Designing a minibinder against a DUF5611 family protein

The site on this DUF5611 family protein, from a Thermoplasmatota archaeon, posed a mixed chemical problem. Hydrophobic side chains lay among acids and lysines, so a binder had to cover greasy surface without stranding charges away from water.

Target sequence: MGKQRYDVKRGHFENIEGEKLKELMDETFHEVKEEEEKLIVDKDGAISHLEVWTEGRTGLWIDLEMNKDVGDDVAMETISKWNDFLEEATGFTAKERKKRAKKNAKEEG

Starting binder, a 64-residue helical design: QLSIAEILFRYFQTGVDPFPAIDEEFFERMIRLMKKYLGEELTEEFKKEYKAYKKKKAEEEEEQ

The predicted pose of the binder on its target:
Amino acid sequence: MGKQRYDVKRGHFENIEGEKLKELMDETFHEVKEEEEKLIVDKDGAISHLEVWTEGRTGLWIDLEMNKDVGDDVAMETISKWNDFLEEATGFTAKERKKRAKKNAKEEG
Amino acid sequence: QLSIAEILFRYFQTGVDPFPAIDEEFFERMIRLMKKYLGEELTEEFKKEYKAYKKKKAEEEEEQ
């Protein structure tokens, strides 16, 4: 999958500042580790590797590798958790994030 | 050969449409799963986008 940057909604960074991002990830994923200001998950459902870090107060970086060899139910649970996590972390819904990602891709290209 | 996980992560994570890689049988399985795990709102939005994609493809074929 690779690296993806998500915008953080104006005024929302307070919800992930300091230890709050790790607390949110602990509620969402298993065995969250922290190394050099990155939060790391090493196998959770359809996720084989996940790194999360912030960029200032406006960006959230995700570096994601998927596990293709899981059943459909495991995959869907992972996607549901991931959408919930990102909405809480960024303040944007899945629909809003997709729209913004499409806009950002055009501006870089 | 894309999995449901890959298709849906791409759909939600990027602005790239997954629809060319999805046949009707696969789409119906995806809709059942999305309804169960992601809820009605996201499912209906995905269905709406797929329907629009199919309509566009049909119009392109008529213009040939």
């Amino acid at each position: 999958m690779g690296k993806q940057r998500y915008d953080v909604k104006r005024g929302h960074f307070e919800n992930i500042e300091g230890e709050k991002l790790k607390e949110l990830m602990d509620e969402t994923f298993h065995e969250v580790k922290e190394e050099e200001e990155k939060l790391i998950v090493d196998k959770d459902g359809a996720i084989s590797h996940l790194e999360v870090w912030t960029e200032g107060r406006t960006g959230l970086w995700i570096d994601l590798e998927m596990n293709k060899d899981v059943g459909d139910d495991v995959a869907m649970e992972t996607i549901s958790k991931w959408n919930d996590f990102l909405e809480e972390a960024t303040g944007f819904t899945a629909k809003e994030r997709k729209k913004r990602a499409k806009k950002n891709a055009k501006e870089e290209g | 050969q894309l999995s449901i996980a890959e298709i849906l992560f791409r759909y939600f994570q990027t602005g790239v449409d997954p629809f060319p890689a999805i046949d009707e049988e696969f789409f119906e399985r995806m809709i059942r799963l999305m309804k169960k795990y992601l809820g009605e709102e996201l499912t209906e939005e995905f269905k709406k986008e797929y329907k629009a994609y199919k309509k566009k493809k049909a119009e392109e074929e008529e213009e040939q």

All structures, and whether each change helped or hurt, came from computation and were never checked by experiment.

1. The first mutant, L8R+L33D+L38Y, replaced three leucines that together covered the target's M76, with D72, I79 and S80 around it. The modelled interface deteriorated severely relative to the start, which remained the baseline. No reliable docking emerged, probably because two charges and a bulky ring had disrupted a hydrophobic face.

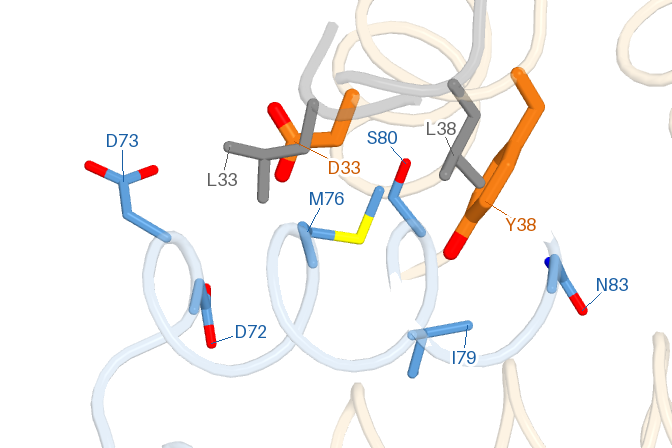
L38Y and L33D near target D72, M76, I79 and S80, with old side chains gray, new ones orange and target residues blue. The close-ups each come from a single predicted structure, whose polar contacts are dashed; the description keeps to bonds found in a majority of the models.

2. In F12L+R29Y+Y37I, the phenylalanine had touched target I79, the arginine had paired with D72, and the tyrosine had hydrogen-bonded to D73 while lying against M76 and E77. This mutant was inferior by the score. Binder L12 made only glancing contact, Y29 hydrogen-bonded to target D72, and I37 reached only M76. Weaker pairing with the two aspartates may have contributed.

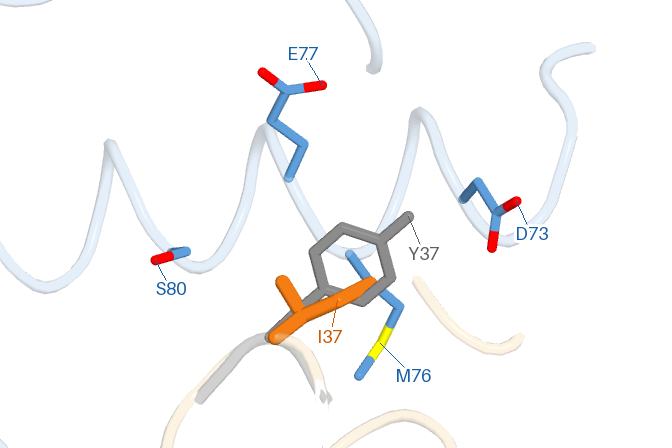
Y37I beside target D73, M76, E77 and S80.

3. F9Q+E49A removed a ring nestled among target L64, M66, T78, I79 and W82, along with a salt bridge to K98. The pair was expected to reduce affinity. Binder Q9 touched only target M1 and M66, and A49 made no lasting contact. A polar amide presumably suited that hydrophobic pocket poorly.

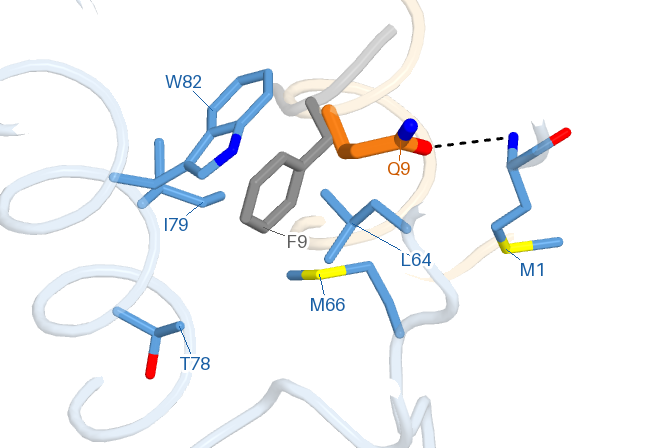
F9Q among target M1, L64, M66, I79 and W82.

4. I4T+L33I changed an isoleucine that grazed the target and the leucine resting on its D72 and M76. The modelled interface deteriorated. Yet binder T4 gained a hydrogen bond to target D72 and I33 kept both partners, so the contacts did not explain the loss.

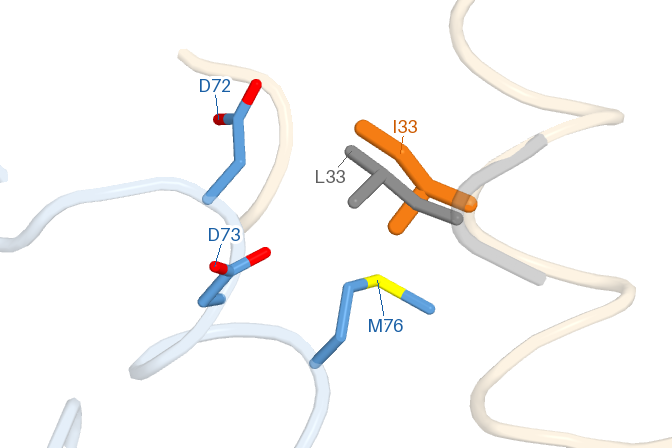
L33I with target D72, D73 and M76.

5. F9M+E49D revisited the binder's pocket phenylalanine and its bridge to target K98. Predicted affinity was essentially unchanged, and the baseline stood. Binder M9 lay against target M1, M66, I79 and W82, while D49 preserved the bridge. A flexible hydrophobic chain and a shorter acid were apparently adequate substitutes.

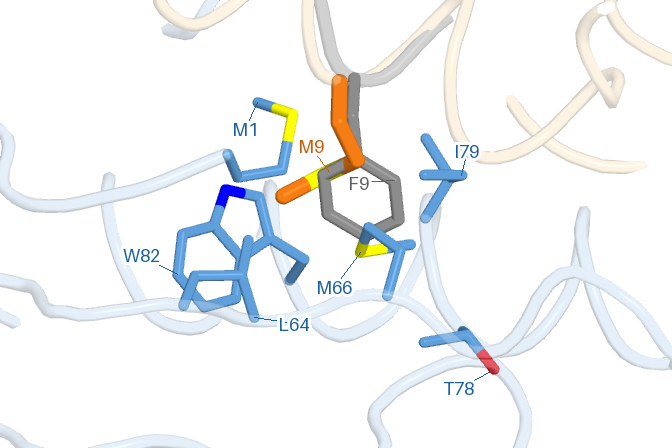
F9M among target M1, M66, I79 and W82.

6. F9E+F12V+Y37F altered the pocket residue, its neighbour on target I79, and the tyrosine bonded to target D73. By the score, the result was far inferior. The binder could not be placed with confidence. Burying a carboxylate was a plausible cause, although the smaller valine and missing hydroxyl could also have mattered.

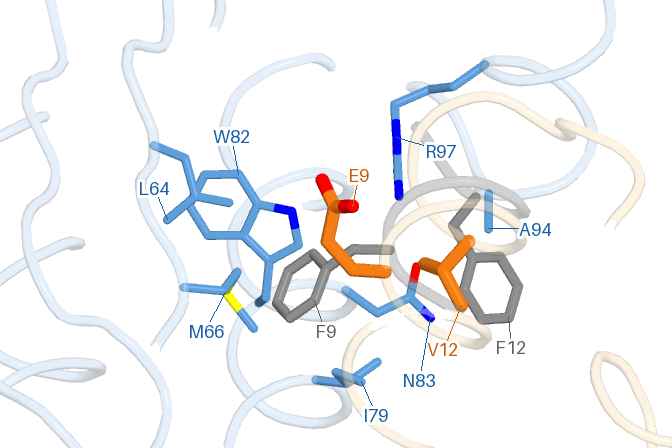
F9E and F12V near target M66, I79, W82 and A94.

7. F12L+L33S shrank the side chains covering target I79 and the D72/M76 patch. Affinity was expected to fall. Binder L12 merely brushed the surface and S33 retained only target M76, while the salt bridge from binder R29 to target D72 disappeared. The smaller residues probably left this helix less well covered.

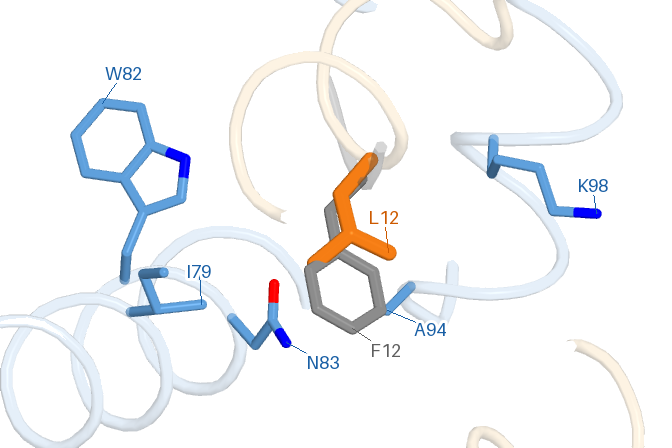
F12L beside target I79, N83 and K98.

8. F12W+L33R+Y37I changed three residues lying along the target helix from D72 to I79. The mutant scored as inferior to the baseline. Binder W12 settled against target A94 and K98, R33 bridged to both D72 and D73, and I37 lacked the tyrosine's hydrogen bond. The added salt bridges seemingly could not repay the loss of that bond and of packing on target I79.

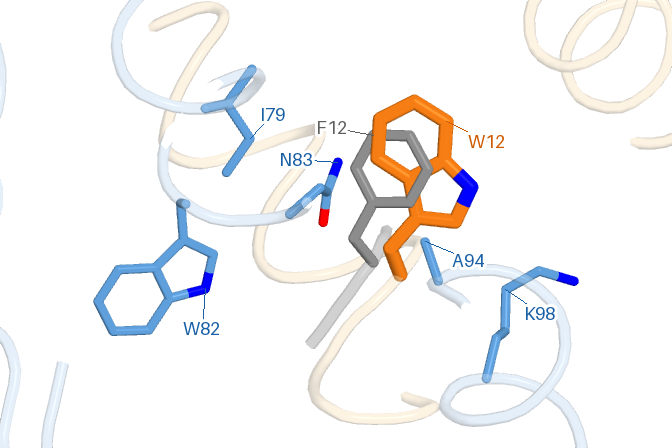
F12W with target I79, A94 and K98.

9. F9M+T14N combined the pocket methionine with replacement of a threonine that skimmed target Q4 and A101. The modelled interface improved, and this became the baseline. Binder M9 contacted target M66, I79 and W82, N14 hydrogen-bonded to Q4, and binder D17 picked up target K102. Since methionine had appeared in a neutral mutant earlier, the asparagine was the likelier contributor, though it was never tested alone.

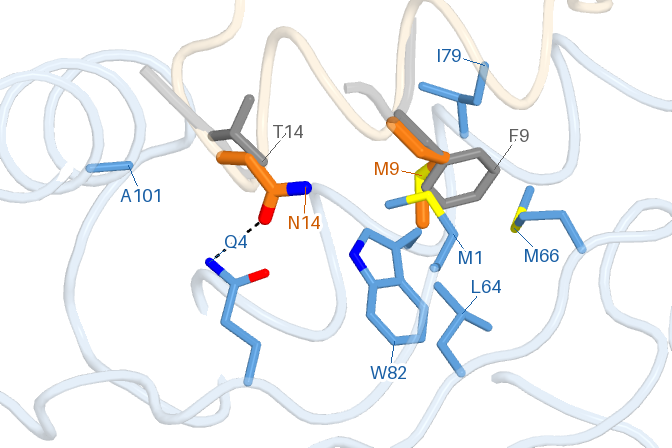
F9M and T14N near target Q4, M66, I79 and W82.

10. R29A+Y37L took away the arginine paired with target D72 and the tyrosine spanning D73, M76, E77 and S80. A large drop in predicted affinity followed. Binder A29 had no stable partner, and L37 touched only target M76. Leaving both aspartates without these polar partners was the likely cost.

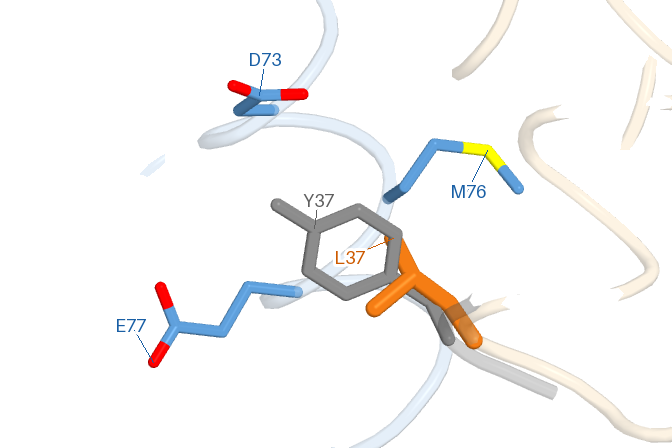
Y37L beside target D73, M76 and E77.

11. Y11E+N14Q exchanged a ring lying on target K98 for an acid and lengthened the amide bonded to target Q4. This was inferior by the score. Although binder E11 formed a salt bridge with that lysine, Q14 lost the hydrogen bond and D17 let go of target K102. Charge pairing apparently did not offset the other changes.

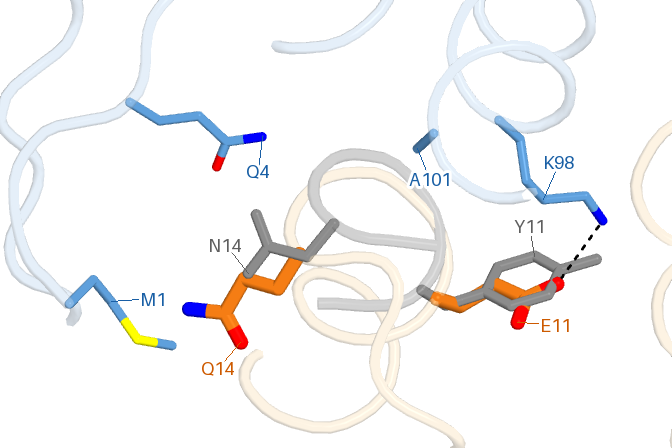
N14Q and Y11E with target M1, Q4, K98 and A101.

12. A5L+V16E enlarged an alanine touching target A75 and charged a loop residue with no persistent contact. The substitutions were expected to enhance affinity, and both were carried forward. Binder L5 reached target A46, M66, A75 and I79, whereas E16 stayed free, which pointed to fuller hydrophobic packing as the explanation.

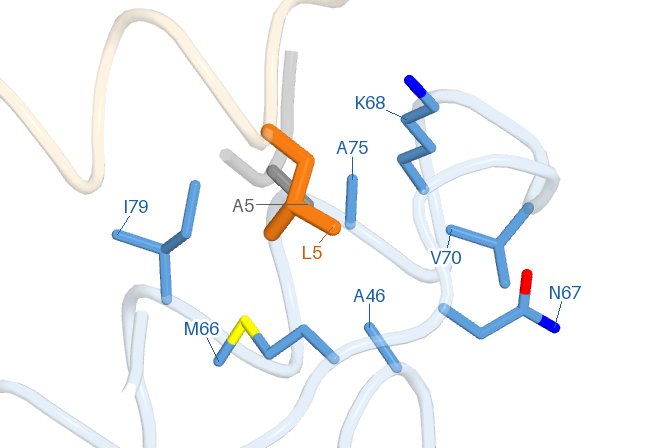
A5L among target A46, M66, A75 and I79.

13. G15W+Y37N replaced a loop glycine near target K98, A101 and K102, and the tyrosine over D73 and M76. The modelled interface deteriorated sharply. The binder shifted, with W15 against target K98, N37 disengaged, and M9 withdrawn from target I79 and W82. Either the added bulk or the missing ring could have displaced it.

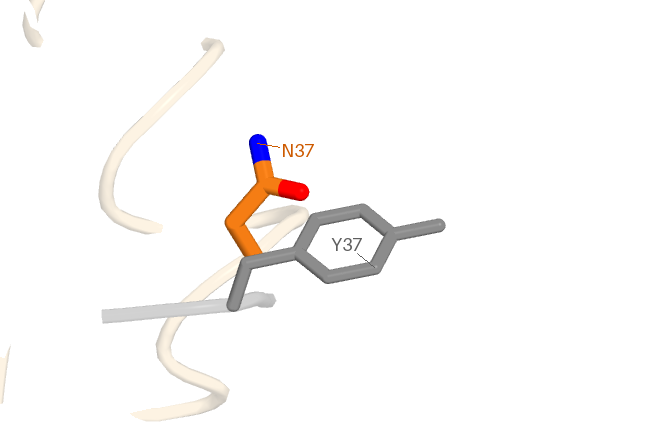
Y37N, with the earlier binder superimposed on the new pose and no target residue near enough to draw.

14. L2Y+Y11W+D17A changed the tyrosine on target K98 and two loop residues that then had no regular partners. Superior by the score, this mutant became the baseline. Binder W11 still lay on the lysine, Y2 and A17 remained unengaged, and E41 gained a salt bridge to target K95. The broader ring may have covered the lysine better, but its share could not be separated.

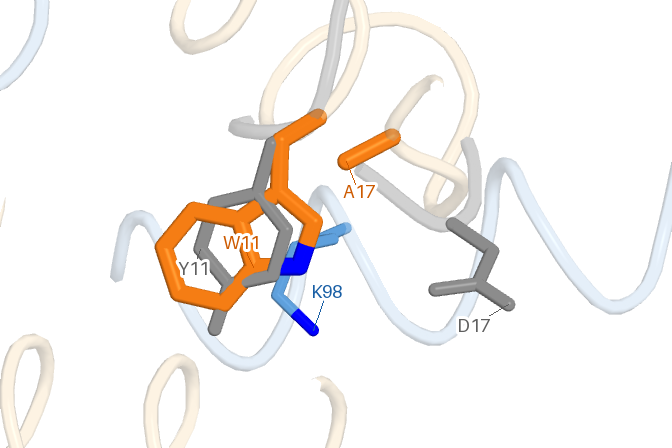
Y11W and D17A with target K98.

15. L33V+E41R shortened the leucine on target D72 and M76 and reversed the charge facing K95. It was expected to reduce affinity greatly. Binder V33 held only target M76, R41 found no partner, and Y37 lost its backbone hydrogen bond with target S80. Thinner packing and repulsion from the lysine probably combined.

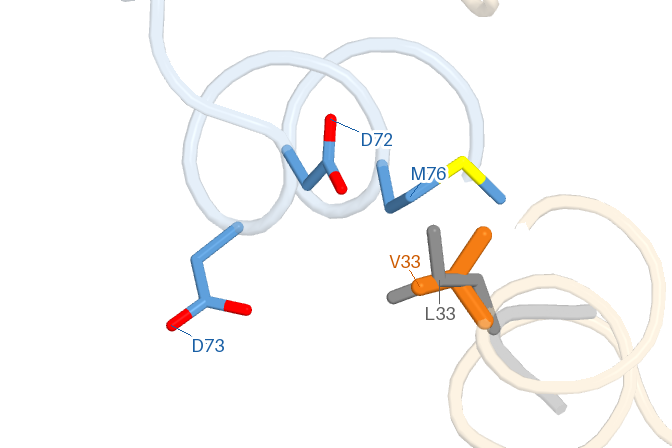
L33V beside target D72, D73 and M76.

16. Y37M+E45Q replaced the tyrosine bonded to target D73 and an acid that touched K95 and paired with K98. Here the modelled interface deteriorated markedly. Binder M37 kept target M76, E77 and S80 but not D73, and Q45 scarcely reached the lysines. This suggested that packing could not stand in for the polar links.

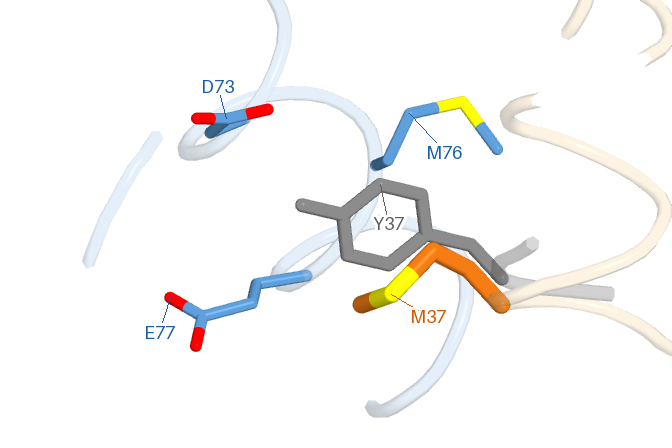
Y37M with target D73, M76 and E77.

17. L5M+N14H+E49N altered the leucine spanning target A46 to I79, an asparagine by now only grazing A101 and K102, and an acid paired with K98. The score was about level, so the baseline was retained. Binder M5 kept target M66, K68 and A75, H14 made faint contact, and N49 lost its bridge. That bridge therefore seemed dispensable in this setting.

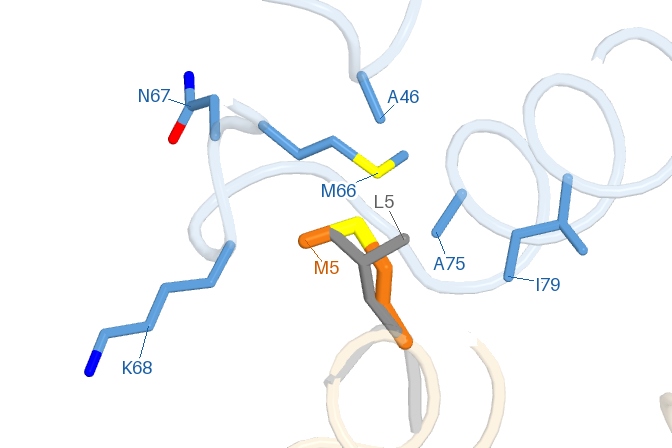
L5M among target A46, M66, K68, A75 and I79.

18. M9F+R29D restored phenylalanine where methionine touched target M66 and W82, and reversed the charge paired with D72. The combination was expected to reduce affinity. Binder F9 added contacts with target M1 and L64, but D29 was left unpaired. As both pocket residues had seemed acceptable earlier, setting acid against acid was the likelier cause.

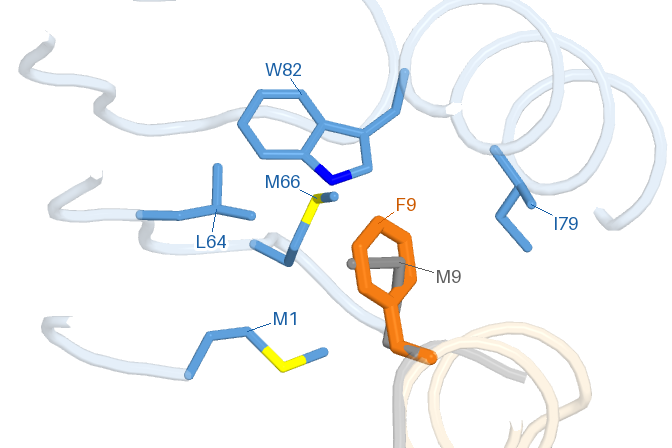
M9F near target M1, L64, M66 and W82.

The best design was mutant 14, which carried L2Y+A5L+F9M+Y11W+T14N+V16E+D17A. It was far superior to the start by the score, and its interface was predicted with confidence.

Final sequence: QYSILEILMRWFQNGEAPFPAIDEEFFERMIRLMKKYLGEELTEEFKKEYKAYKKKKAEEEEEQ

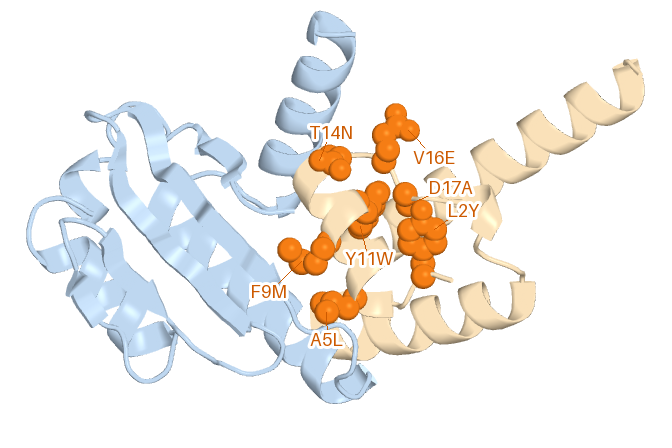
The final complex, with the target pale blue, the binder pale orange and side chains that differ from the start as orange spheres.

Overall, the predictions favored a hydrophobic centre with matched polar edges, although no substitution was tested singly. Binder L5, L8, F12, L33 and L38 covered the surface around target M66, M76 and I79. Position 5 suited leucine or methionine, and position 9 suited methionine or phenylalanine against target W82. At the acidic edge, the models preferred binder R29 opposite target D72 and binder Y37, which both packed and hydrogen-bonded, opposite D73. At the basic edge, they favored an aromatic residue at binder position 11 and acids at 41 and 45, facing target K95 and K98. The changes to avoid, by these predictions, were polar or charged residues in the centre, smaller or beta-branched residues at 12 and 33, charge reversals at 29 and 41, and replacement of the binder's Y37.